The site on this target is a greasy groove with charged edges. Helices present aliphatic side chains, a methionine and a tryptophan, while acidic residues and a lysine sit close by. A binder has to bury enough hydrophobic surface to hold on, yet still answer those charges.

The target is a DUF721 domain-containing protein from Candidatus Cloacimonadota, possibly one domain of a longer chain. The binder is a nanobody, numbered here sequentially along its chain. Both the structures and the verdicts on binding are computed, the verdicts from scores of the predicted interfaces; nothing here is measured.

Target sequence: MSLKPIDNNLKELISRIGGERYHRFINVFMAWKSVVGELMAERSYPIRLDKNTLFVGVQNSAWMQELMLLKPDIIQKYKEKHNEELSDIVFLITSTRKRR

Starting nanobody, the first baseline: QVQLQESGGGLVQAGGSLRLSCAASGNTFRRNVYGWYRQAPGKERELVASILLSGLPLYADSVKGRFTISRDNAKNTVYLQMNSLKPEDTAVYYCAASNGLTGYYNLGDPSSYDYWGQGTQVTVSS

The predicted pose of the binder on its target:
């Protein structure tokens, strides 16, 4: 950490904290396909990460039911292969609004 | 850890029906994805149908509307109902299983399945 004026040090710390949260979500998001496979990745996507709870959007209730059965395996794979400790995953049906 | 035994194959006339069964042993039946593959003489093994943990089925285009895959978790058995059979359906049919997330990576790739049955012959005469 450089010995800069305190205002600059505070700005850098705030940026690093926000950047670390942003990078953690990006890492989780980028790993989604490798964790759940192409079939599920085409039908679902991470929305956000609040602390250790991952929120995932899913196309419909059939695929949500599938992902709910896989939840323990998904959490374990994030821990074992990606060093990300998730305490829970919340699945949400994402509404698709047609636009033309 | 999983043993699979197919049954129900045989000779049938075109337009007829057969029901294949795959009995699975072991205590992990509900945690496995199952698939039916077939291999005709001189051809590569190809995916026919898969059934996911929830019972959600997936089919190859060539069998959609004619074949139905299902699973009975109480009996540890996977079924393939084959209707409107054609001579080109003639093949050895194999049951395959994969545990957990592995079965979702590439359902059409036989290497995604860890366990295989010995196969049952289906012959469709014209």
């Amino acid at each position: 950490m450089s010995l800069k004026p305190i205002d600059n040090n505070l700005k850098e710390l705030i940026s690093r904290i926000g950047g670390e949260r942003y990078h953690r979500f990006i890492n989780v998001f980028m790993a989604w396909k490798s964790v759940v496979g192409e079939l599920m990745a085409e039908r679902s996507y991470p929305i956000r990460l609040d602390k250790n709870t991952l929120f995932v959007g899913v196309q419909n209730s059939a695929w949500m039911q599938e992902l709910m059965l896989l939840k323990p395996d998904i959490i374990q794979k994030y821990k074992e292969k990606h060093n990300e400790e998730l305490s829970d995953i919340v699945f949400l049906i994402t509404s698709t609004r047609k636009r033309r | 850890q999983v043993q699979l035994q197919e049954s129900g194959g045989g000779l049938v006339q075109a337009g007829g029906s057969l029901r294949l069964s795959c009995a699975a042993s072991g205590n992990t039946f509900r945690r496995n994805v199952y698939g039916w593959y077939r291999q005709a003489p001189g051809k590569e093994r190809e995916l026919v149908a898969s059934i996911l943990l929830s019972g959600l089925p997936l089919y190859a285009d060539s069998v959609k509307g004619r074949f139905t895959i299902s699973r009975d978790n109480a009996k540890n058995t996977v079924y393939l109902q084959m209707n409107s059979l054609k001579p080109e359906d003639t093949a050895v049919y194999y049951c395959a299983a994969s545990n957990g997330l592995t079965g979702y990576y590439n359902l059409g790739d036989p290497s995604s399945y860890d366990y295989w049955g010995q196969g049952t012959q289906v012959t469709v005469s014209s």

In the starting model, CDR2 of the binder supplies Leu52, Leu53, Ser54, Leu56 and Leu58, which lie along target residues Leu39, Trp63, Gln65, Glu66, Leu69 and Leu70. In CDR3, Leu101 sits among target Val35, Leu70, Asp73, Ile74 and Lys77, Tyr104 meets Met40, Glu66 and Leu70, and Tyr105 lies by Val36 and Gly37. In CDR1, Arg31 forms a salt bridge with target Asp73.

The first mutant carries Tyr105 to Ser, in CDR3, and is predicted to be neutral, so the baseline stays. Tyr105 rests against target Val36 and Gly37 and hydrogen-bonds to Lys77. Ser105 only comes near Gly37, Glu38 and Lys77. The tyrosine's contacts perhaps contribute little to the predicted binding.

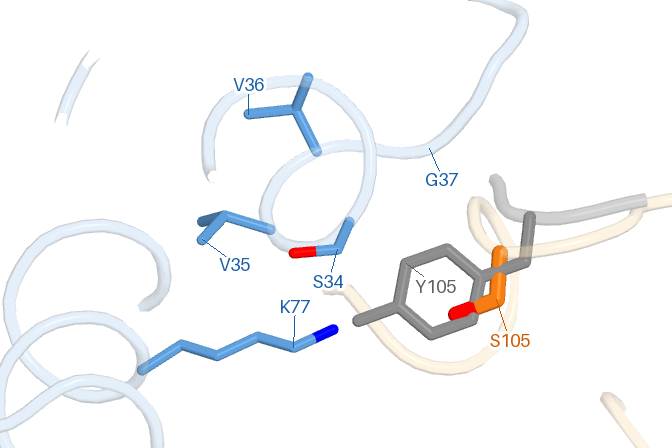
Tyr105 to Ser, with the old side chain in gray, the new one in orange and target residues Ser34, Val35, Val36, Gly37 and Lys77 in blue. In every panel, a dashed line is a polar contact in that particular model; a bond that most other predictions lack is treated as absent in the text.

Next comes Leu56 to Ile, in CDR2, which is expected to enhance affinity and becomes the new baseline. Leu56 sits against target Trp63; Ile56 keeps that contact and adds Ala62, while neighboring Ser54 now also touches Glu66. A branched aliphatic side chain of the same size probably suits this hydrophobic patch better.

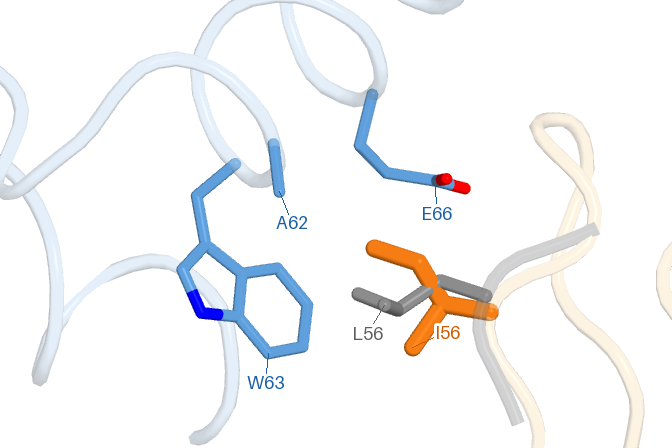
Leu56 to Ile beside target residues Ala62, Trp63 and Glu66.

Arg31 to Tyr, in CDR1, scores below the baseline and is dropped. In the baseline, the Arg31 side chain hydrogen-bonds to the backbone of target Leu69 and forms a salt bridge with Asp73. Tyr31 settles on nothing in the target. The likely cost is the loss of a positive charge facing an acidic residue.

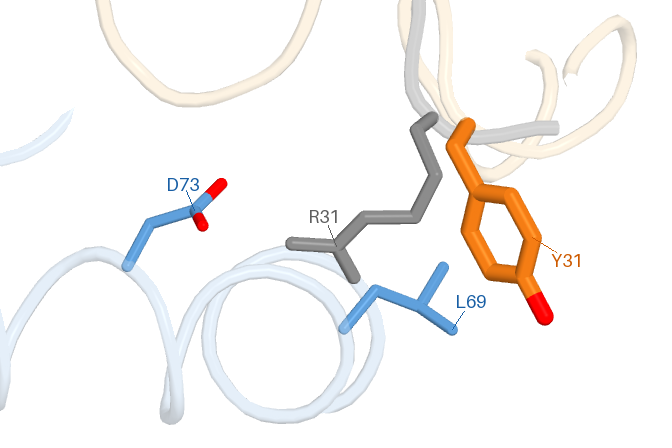
Arg31 to Tyr near target residues Leu69 and Asp73.

Tyr105 to Ser is then tested again, now alongside Ile56, and its predicted effect is again neutral; the baseline is unchanged. This time Tyr105 also hydrogen-bonds to the backbone of target Val35, besides its contacts with Val36, Gly37 and Lys77. Ser105 merely approaches Gly37 and Glu38. Even with more to lose, the swap makes no clear difference, which again suggests that the tyrosine is dispensable.

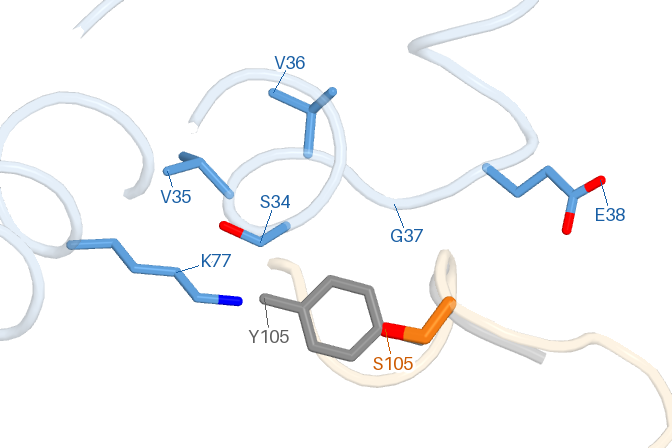
Tyr105 to Ser in the Ile56 background, with target residues Ser34, Val35, Val36, Gly37, Glu38 and Lys77.

With Arg31 to Trp, predicted binding is weaker, and the baseline stands. Like tyrosine, Trp31 finds no lasting partner on the target, and the links to Leu69 and Asp73 disappear. Tyr105 does pick up packing against Lys77, but that evidently doesn't compensate. A large aromatic ring can't replace the arginine's charge beside Asp73.

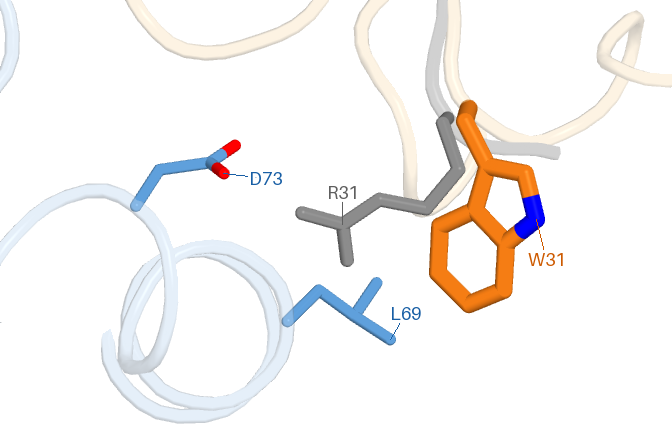
Arg31 to Trp near target residues Leu69 and Asp73.

Tyr105 to Asp scores above the baseline and is carried forward. The tyrosine's contacts with target Val35, Val36 and Gly37 go, and its hydrogen bond to Lys77 gives way to a salt bridge from Asp105 to the same lysine. Opposite charges are the plausible reason, since serine, which is small and polar but uncharged, brings no gain here.

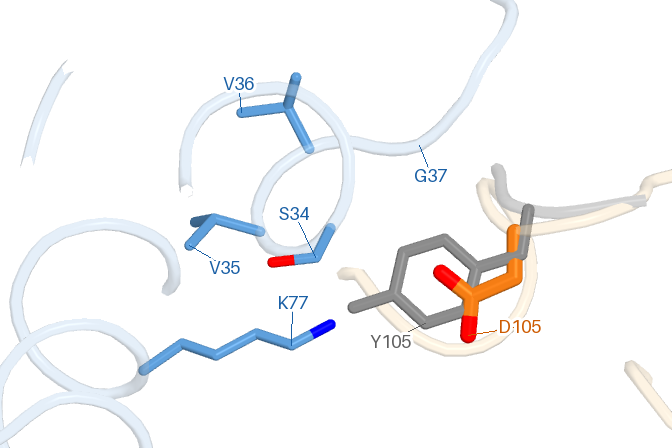
Tyr105 to Asp near target residues Ser34, Val35, Val36, Gly37 and Lys77.

The next mutant trims Ile56 to Val and is predicted to be deleterious, so Ile56 stays. Both side chains lie against target Trp63. Valine is one carbon shorter, so it probably covers the tryptophan less fully.

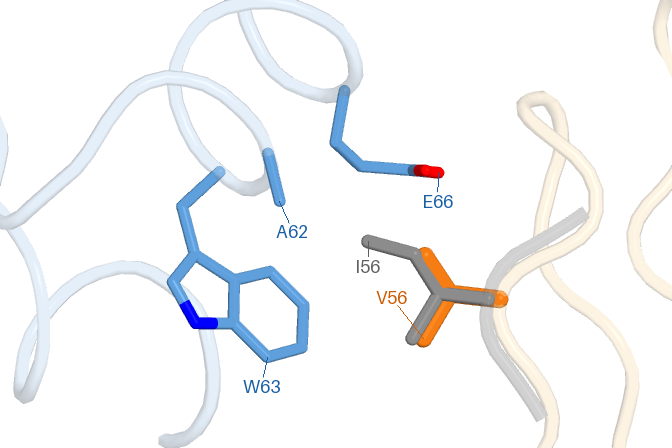
Ile56 to Val beside target residues Ala62, Trp63 and Glu66.

Asn32 to Leu, in CDR1, is expected to reduce affinity, and the baseline is kept. Neither Asn32 nor Leu32 holds a contact with the target, and Leu58 even gains one with target Leu39. The contacts therefore don't account for the result.

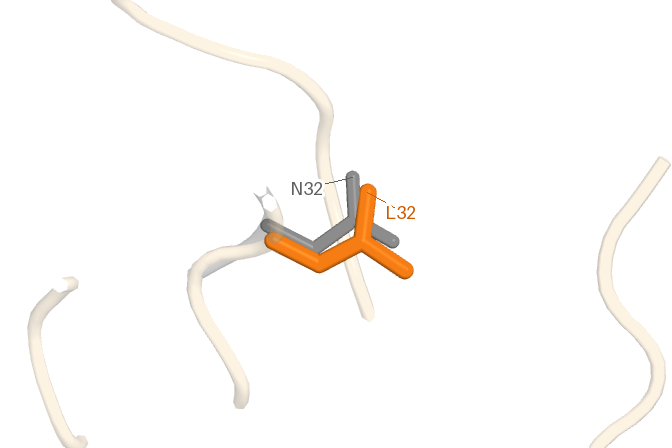
Asn32 to Leu in CDR1, with no target residue close enough to be drawn.

Leu53 to Val, in CDR2, gives a mutant whose predicted binding is weaker, and it isn't adopted. The backbone hydrogen bond from position 53 to target Glu66 survives. Leu53 packs against both Leu69 and Leu70, however, whereas Val53 reaches only Leu69. The shorter side chain probably buries less hydrophobic surface.

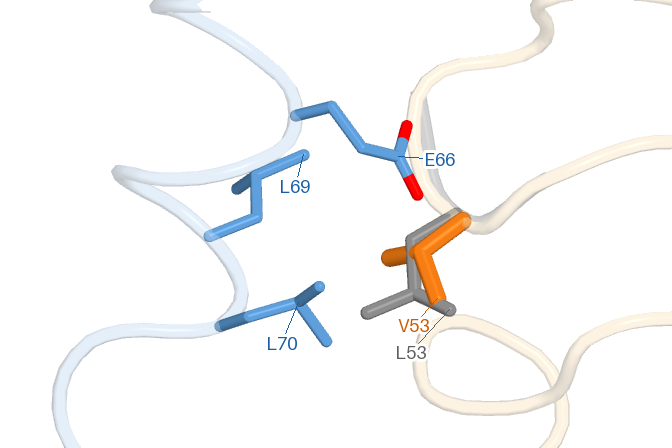
Leu53 to Val beside target residues Glu66, Leu69 and Leu70.

Two changes arrive together: Ile56 to Asn and Tyr104 to Asn. The pair scores below the baseline and is rejected. Asn56 still lies against target Trp63, but Asn104 gives up Met40, Leu70 and the hydrogen bond to Glu66, and only comes near Gly37. The salt bridge from Asp105 to Lys77 also goes, while Leu52 and Leu58 gain Leu39. Replacing two largely hydrophobic side chains with small polar ones is a reasonable explanation, though the shares can't be separated.

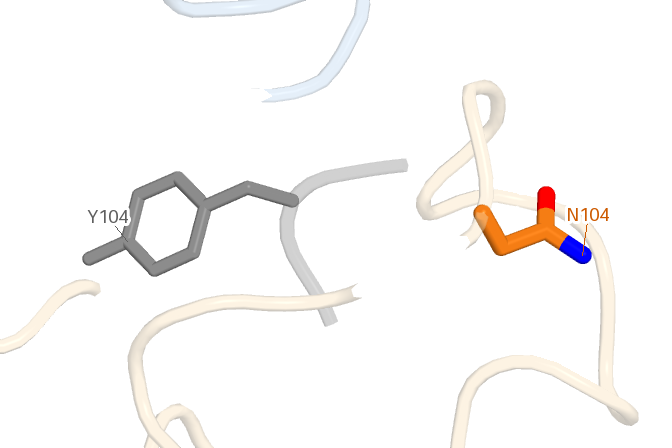
Tyr104 to Asn, with the old binder laid onto the new pose and no target residue close enough to be drawn.

Arg31 to Glu is predicted to be deleterious, leaving the baseline in place. Both of the arginine's interactions, with the backbone of target Leu69 and with Asp73, vanish, and Glu31 forms no stable replacement. A negative charge near Asp73 should be repelled, so charge reversal fits the result.

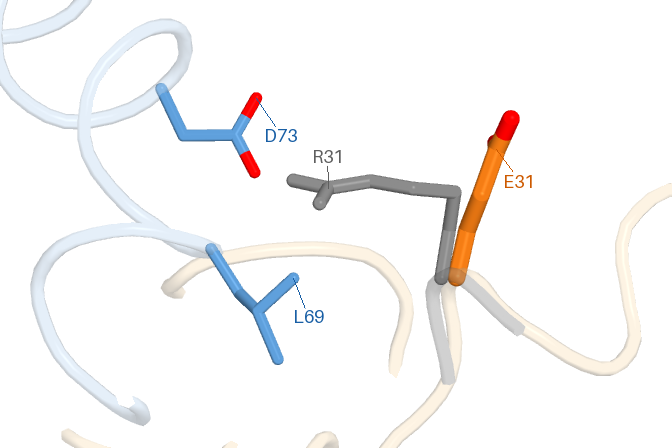
Arg31 to Glu near target residues Leu69 and Asp73.

Leu52 to Tyr, in CDR2, is expected to reduce affinity by a wide margin, and Leu52 is retained. The leucine packs against target Trp63 and Glu66. Tyr52 keeps Glu66 but trades Trp63 for Leu39. The bulkier ring probably can't fit where the leucine does.

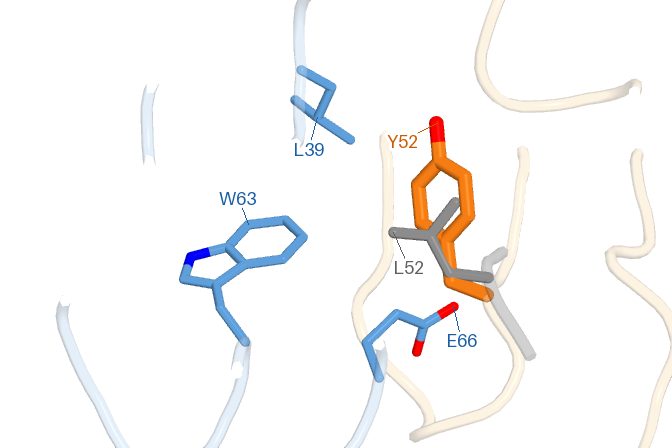
Leu52 to Tyr beside target residues Leu39, Trp63 and Glu66.

Another pair follows, Ile56 to Tyr with Asp105 to Trp, and this mutant scores far below the baseline, which stays. Tyr56 remains against target Trp63, but Ser54 no longer packs against Glu66. Trp105 loses the salt bridge to Lys77, packing instead against Ser34 while its backbone hydrogen-bonds with that of Glu38. Lost charge pairing and added bulk may both matter; the pair doesn't show which change does the damage.

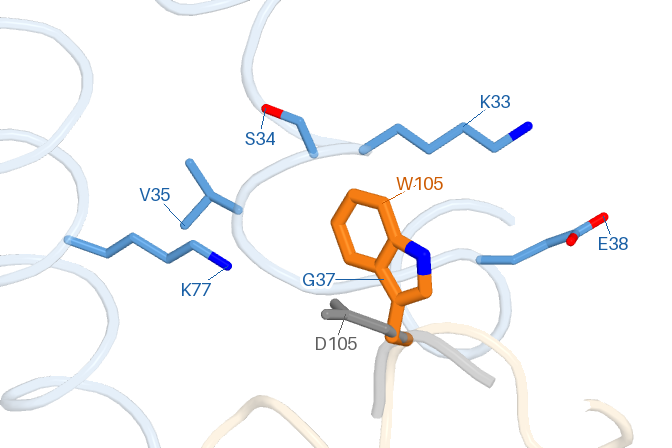
Asp105 to Trp near target residues Lys33, Ser34, Val35, Gly37, Glu38 and Lys77.

For Leu52 to Ile, predicted binding is weaker, so the baseline keeps its leucine. Ile52 holds on to target Trp63 and Glu66 and adds Leu39, and Leu58 gains Leu39 as well. On contacts alone this should look like a gain, so they don't explain the drop. The two side chains are equal in size and differ only in shape.

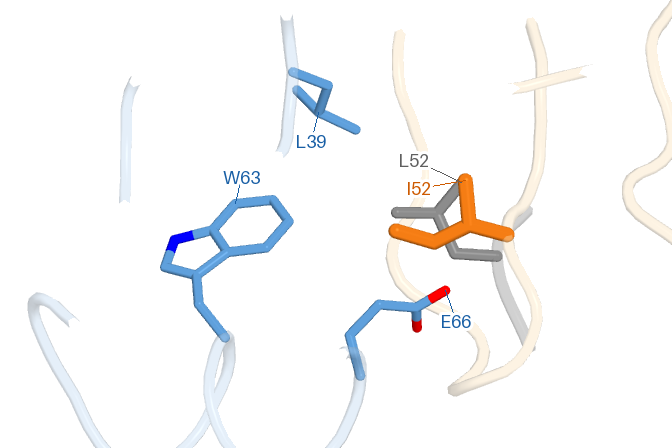
Leu52 to Ile beside target residues Leu39, Trp63 and Glu66.

Leu53 to Phe is predicted to be strongly deleterious and goes no further. Phe53 reproduces the leucine's own contacts: the backbone hydrogen bond to target Glu66 and the packing against Leu69 and Leu70. What disappears is Ser54's packing against Glu66. The larger ring may crowd its neighbor.

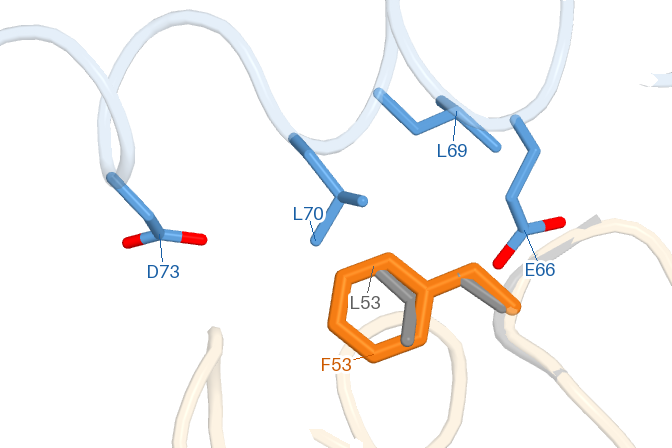
Leu53 to Phe beside target residues Glu66, Leu69, Leu70 and Asp73.

Leu53 to Arg also scores below the baseline, and Leu53 remains. Arg53 keeps the leucine's contacts and adds a salt bridge with target Asp73 and a side-chain hydrogen bond to the backbone of Leu69. Arg31, though, loses its own hydrogen bond to that backbone. The new arginine seems partly to duplicate the work of the one already there.

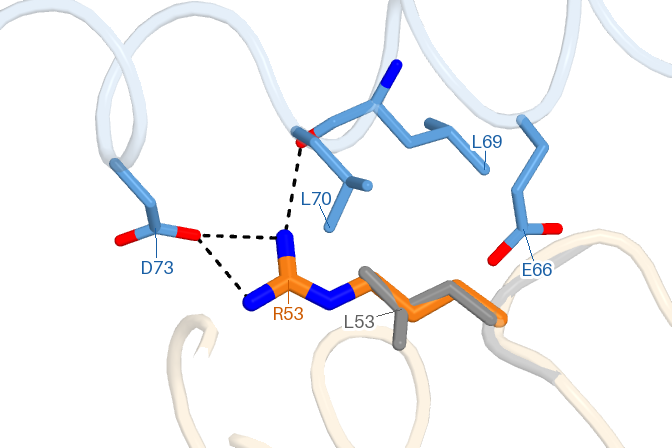
Leu53 to Arg beside target residues Glu66, Leu69, Leu70 and Asp73.

Gly103 to Val and Leu107 to Ile, both in CDR3, are made together, and the mutant is predicted to be beneficial, becoming the new baseline. Neither new side chain holds a target contact. Around them, Leu53 gains packing against target Glu66, and the Tyr104 backbone now hydrogen-bonds with the backbones of Glu38 and Leu39. The salt bridge from Asp105 to Lys77 is lost. The benefit is presumably indirect, through the loop, and can't be assigned to either change.

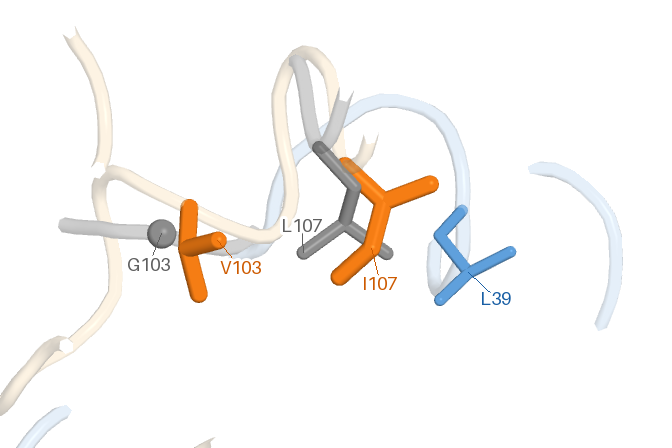
Leu107 to Ile and Gly103 to Val in CDR3, with target residue Leu39.

Gly100 to Pro and Asp114 to Ala, also in CDR3, are combined next; predicted binding is far weaker, and the baseline is kept. Pro100 now packs against target Leu70, where Gly100 only approaches Asp73, and position 114 has no target contact either way. Meanwhile Leu53 loses Glu66 and Leu101 loses Val35. Proline's rigidity may disturb the loop, but the pair leaves that unproven.

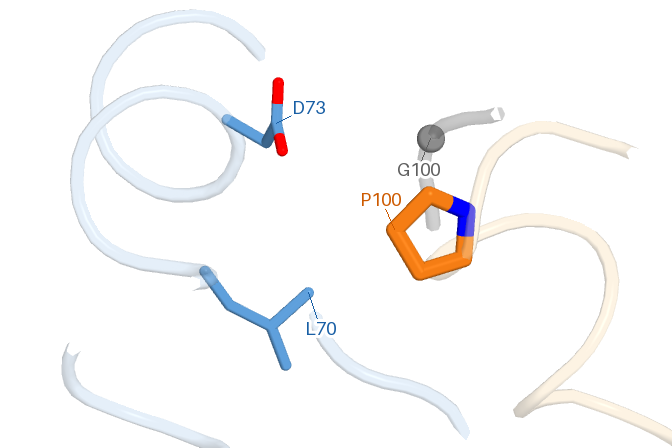
Gly100 to Pro near target residues Leu70 and Asp73.

The best design overall is therefore the one carrying Ile56, Asp105, Val103 and Ile107. It is expected to bind far more strongly than the starting nanobody, and its modelled interface is a confident one.

Best design: QVQLQESGGGLVQAGGSLRLSCAASGNTFRRNVYGWYRQAPGKERELVASILLSGIPLYADSVKGRFTISRDNAKNTVYLQMNSLKPEDTAVYYCAASNGLTVYDNIGDPSSYDYWGQGTQVTVSS

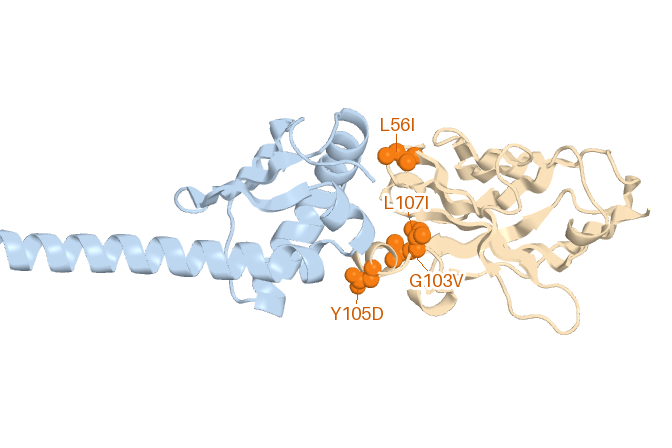
The whole complex, with the target in pale blue, the binder in pale orange and the side chains that differ from the start as orange spheres.

What the predictions favor for this target is a CDR2 of well-fitted aliphatic side chains. Position 52 should stay leucine, since both isoleucine and tyrosine score lower. Position 53 also favors leucine over anything shorter, aromatic or charged. Position 56, against target Trp63, prefers isoleucine to leucine or valine; asparagine and tyrosine appear there only in losing pairs. Ser54, which hydrogen-bonds to Glu66, is untested and worth keeping.

In CDR3, Leu101 fills the hydrophobic stretch around Val35, Leu70 and Ile74, and Tyr104 combines packing with hydrogen bonds; the first is never varied, and the second only within a pair. Position 105 favors aspartate near Lys77, although its salt bridge is absent from the best model, where it lies against Gly37. In CDR1, arginine at 31 beats tyrosine, tryptophan and glutamate near Asp73, though it isn't among the main contacts of the best model. Avoid bulky rings at 52 and 53, negative charge at 31, and, more tentatively, proline at 100. Asn32 is best left alone, even without a contact to explain why.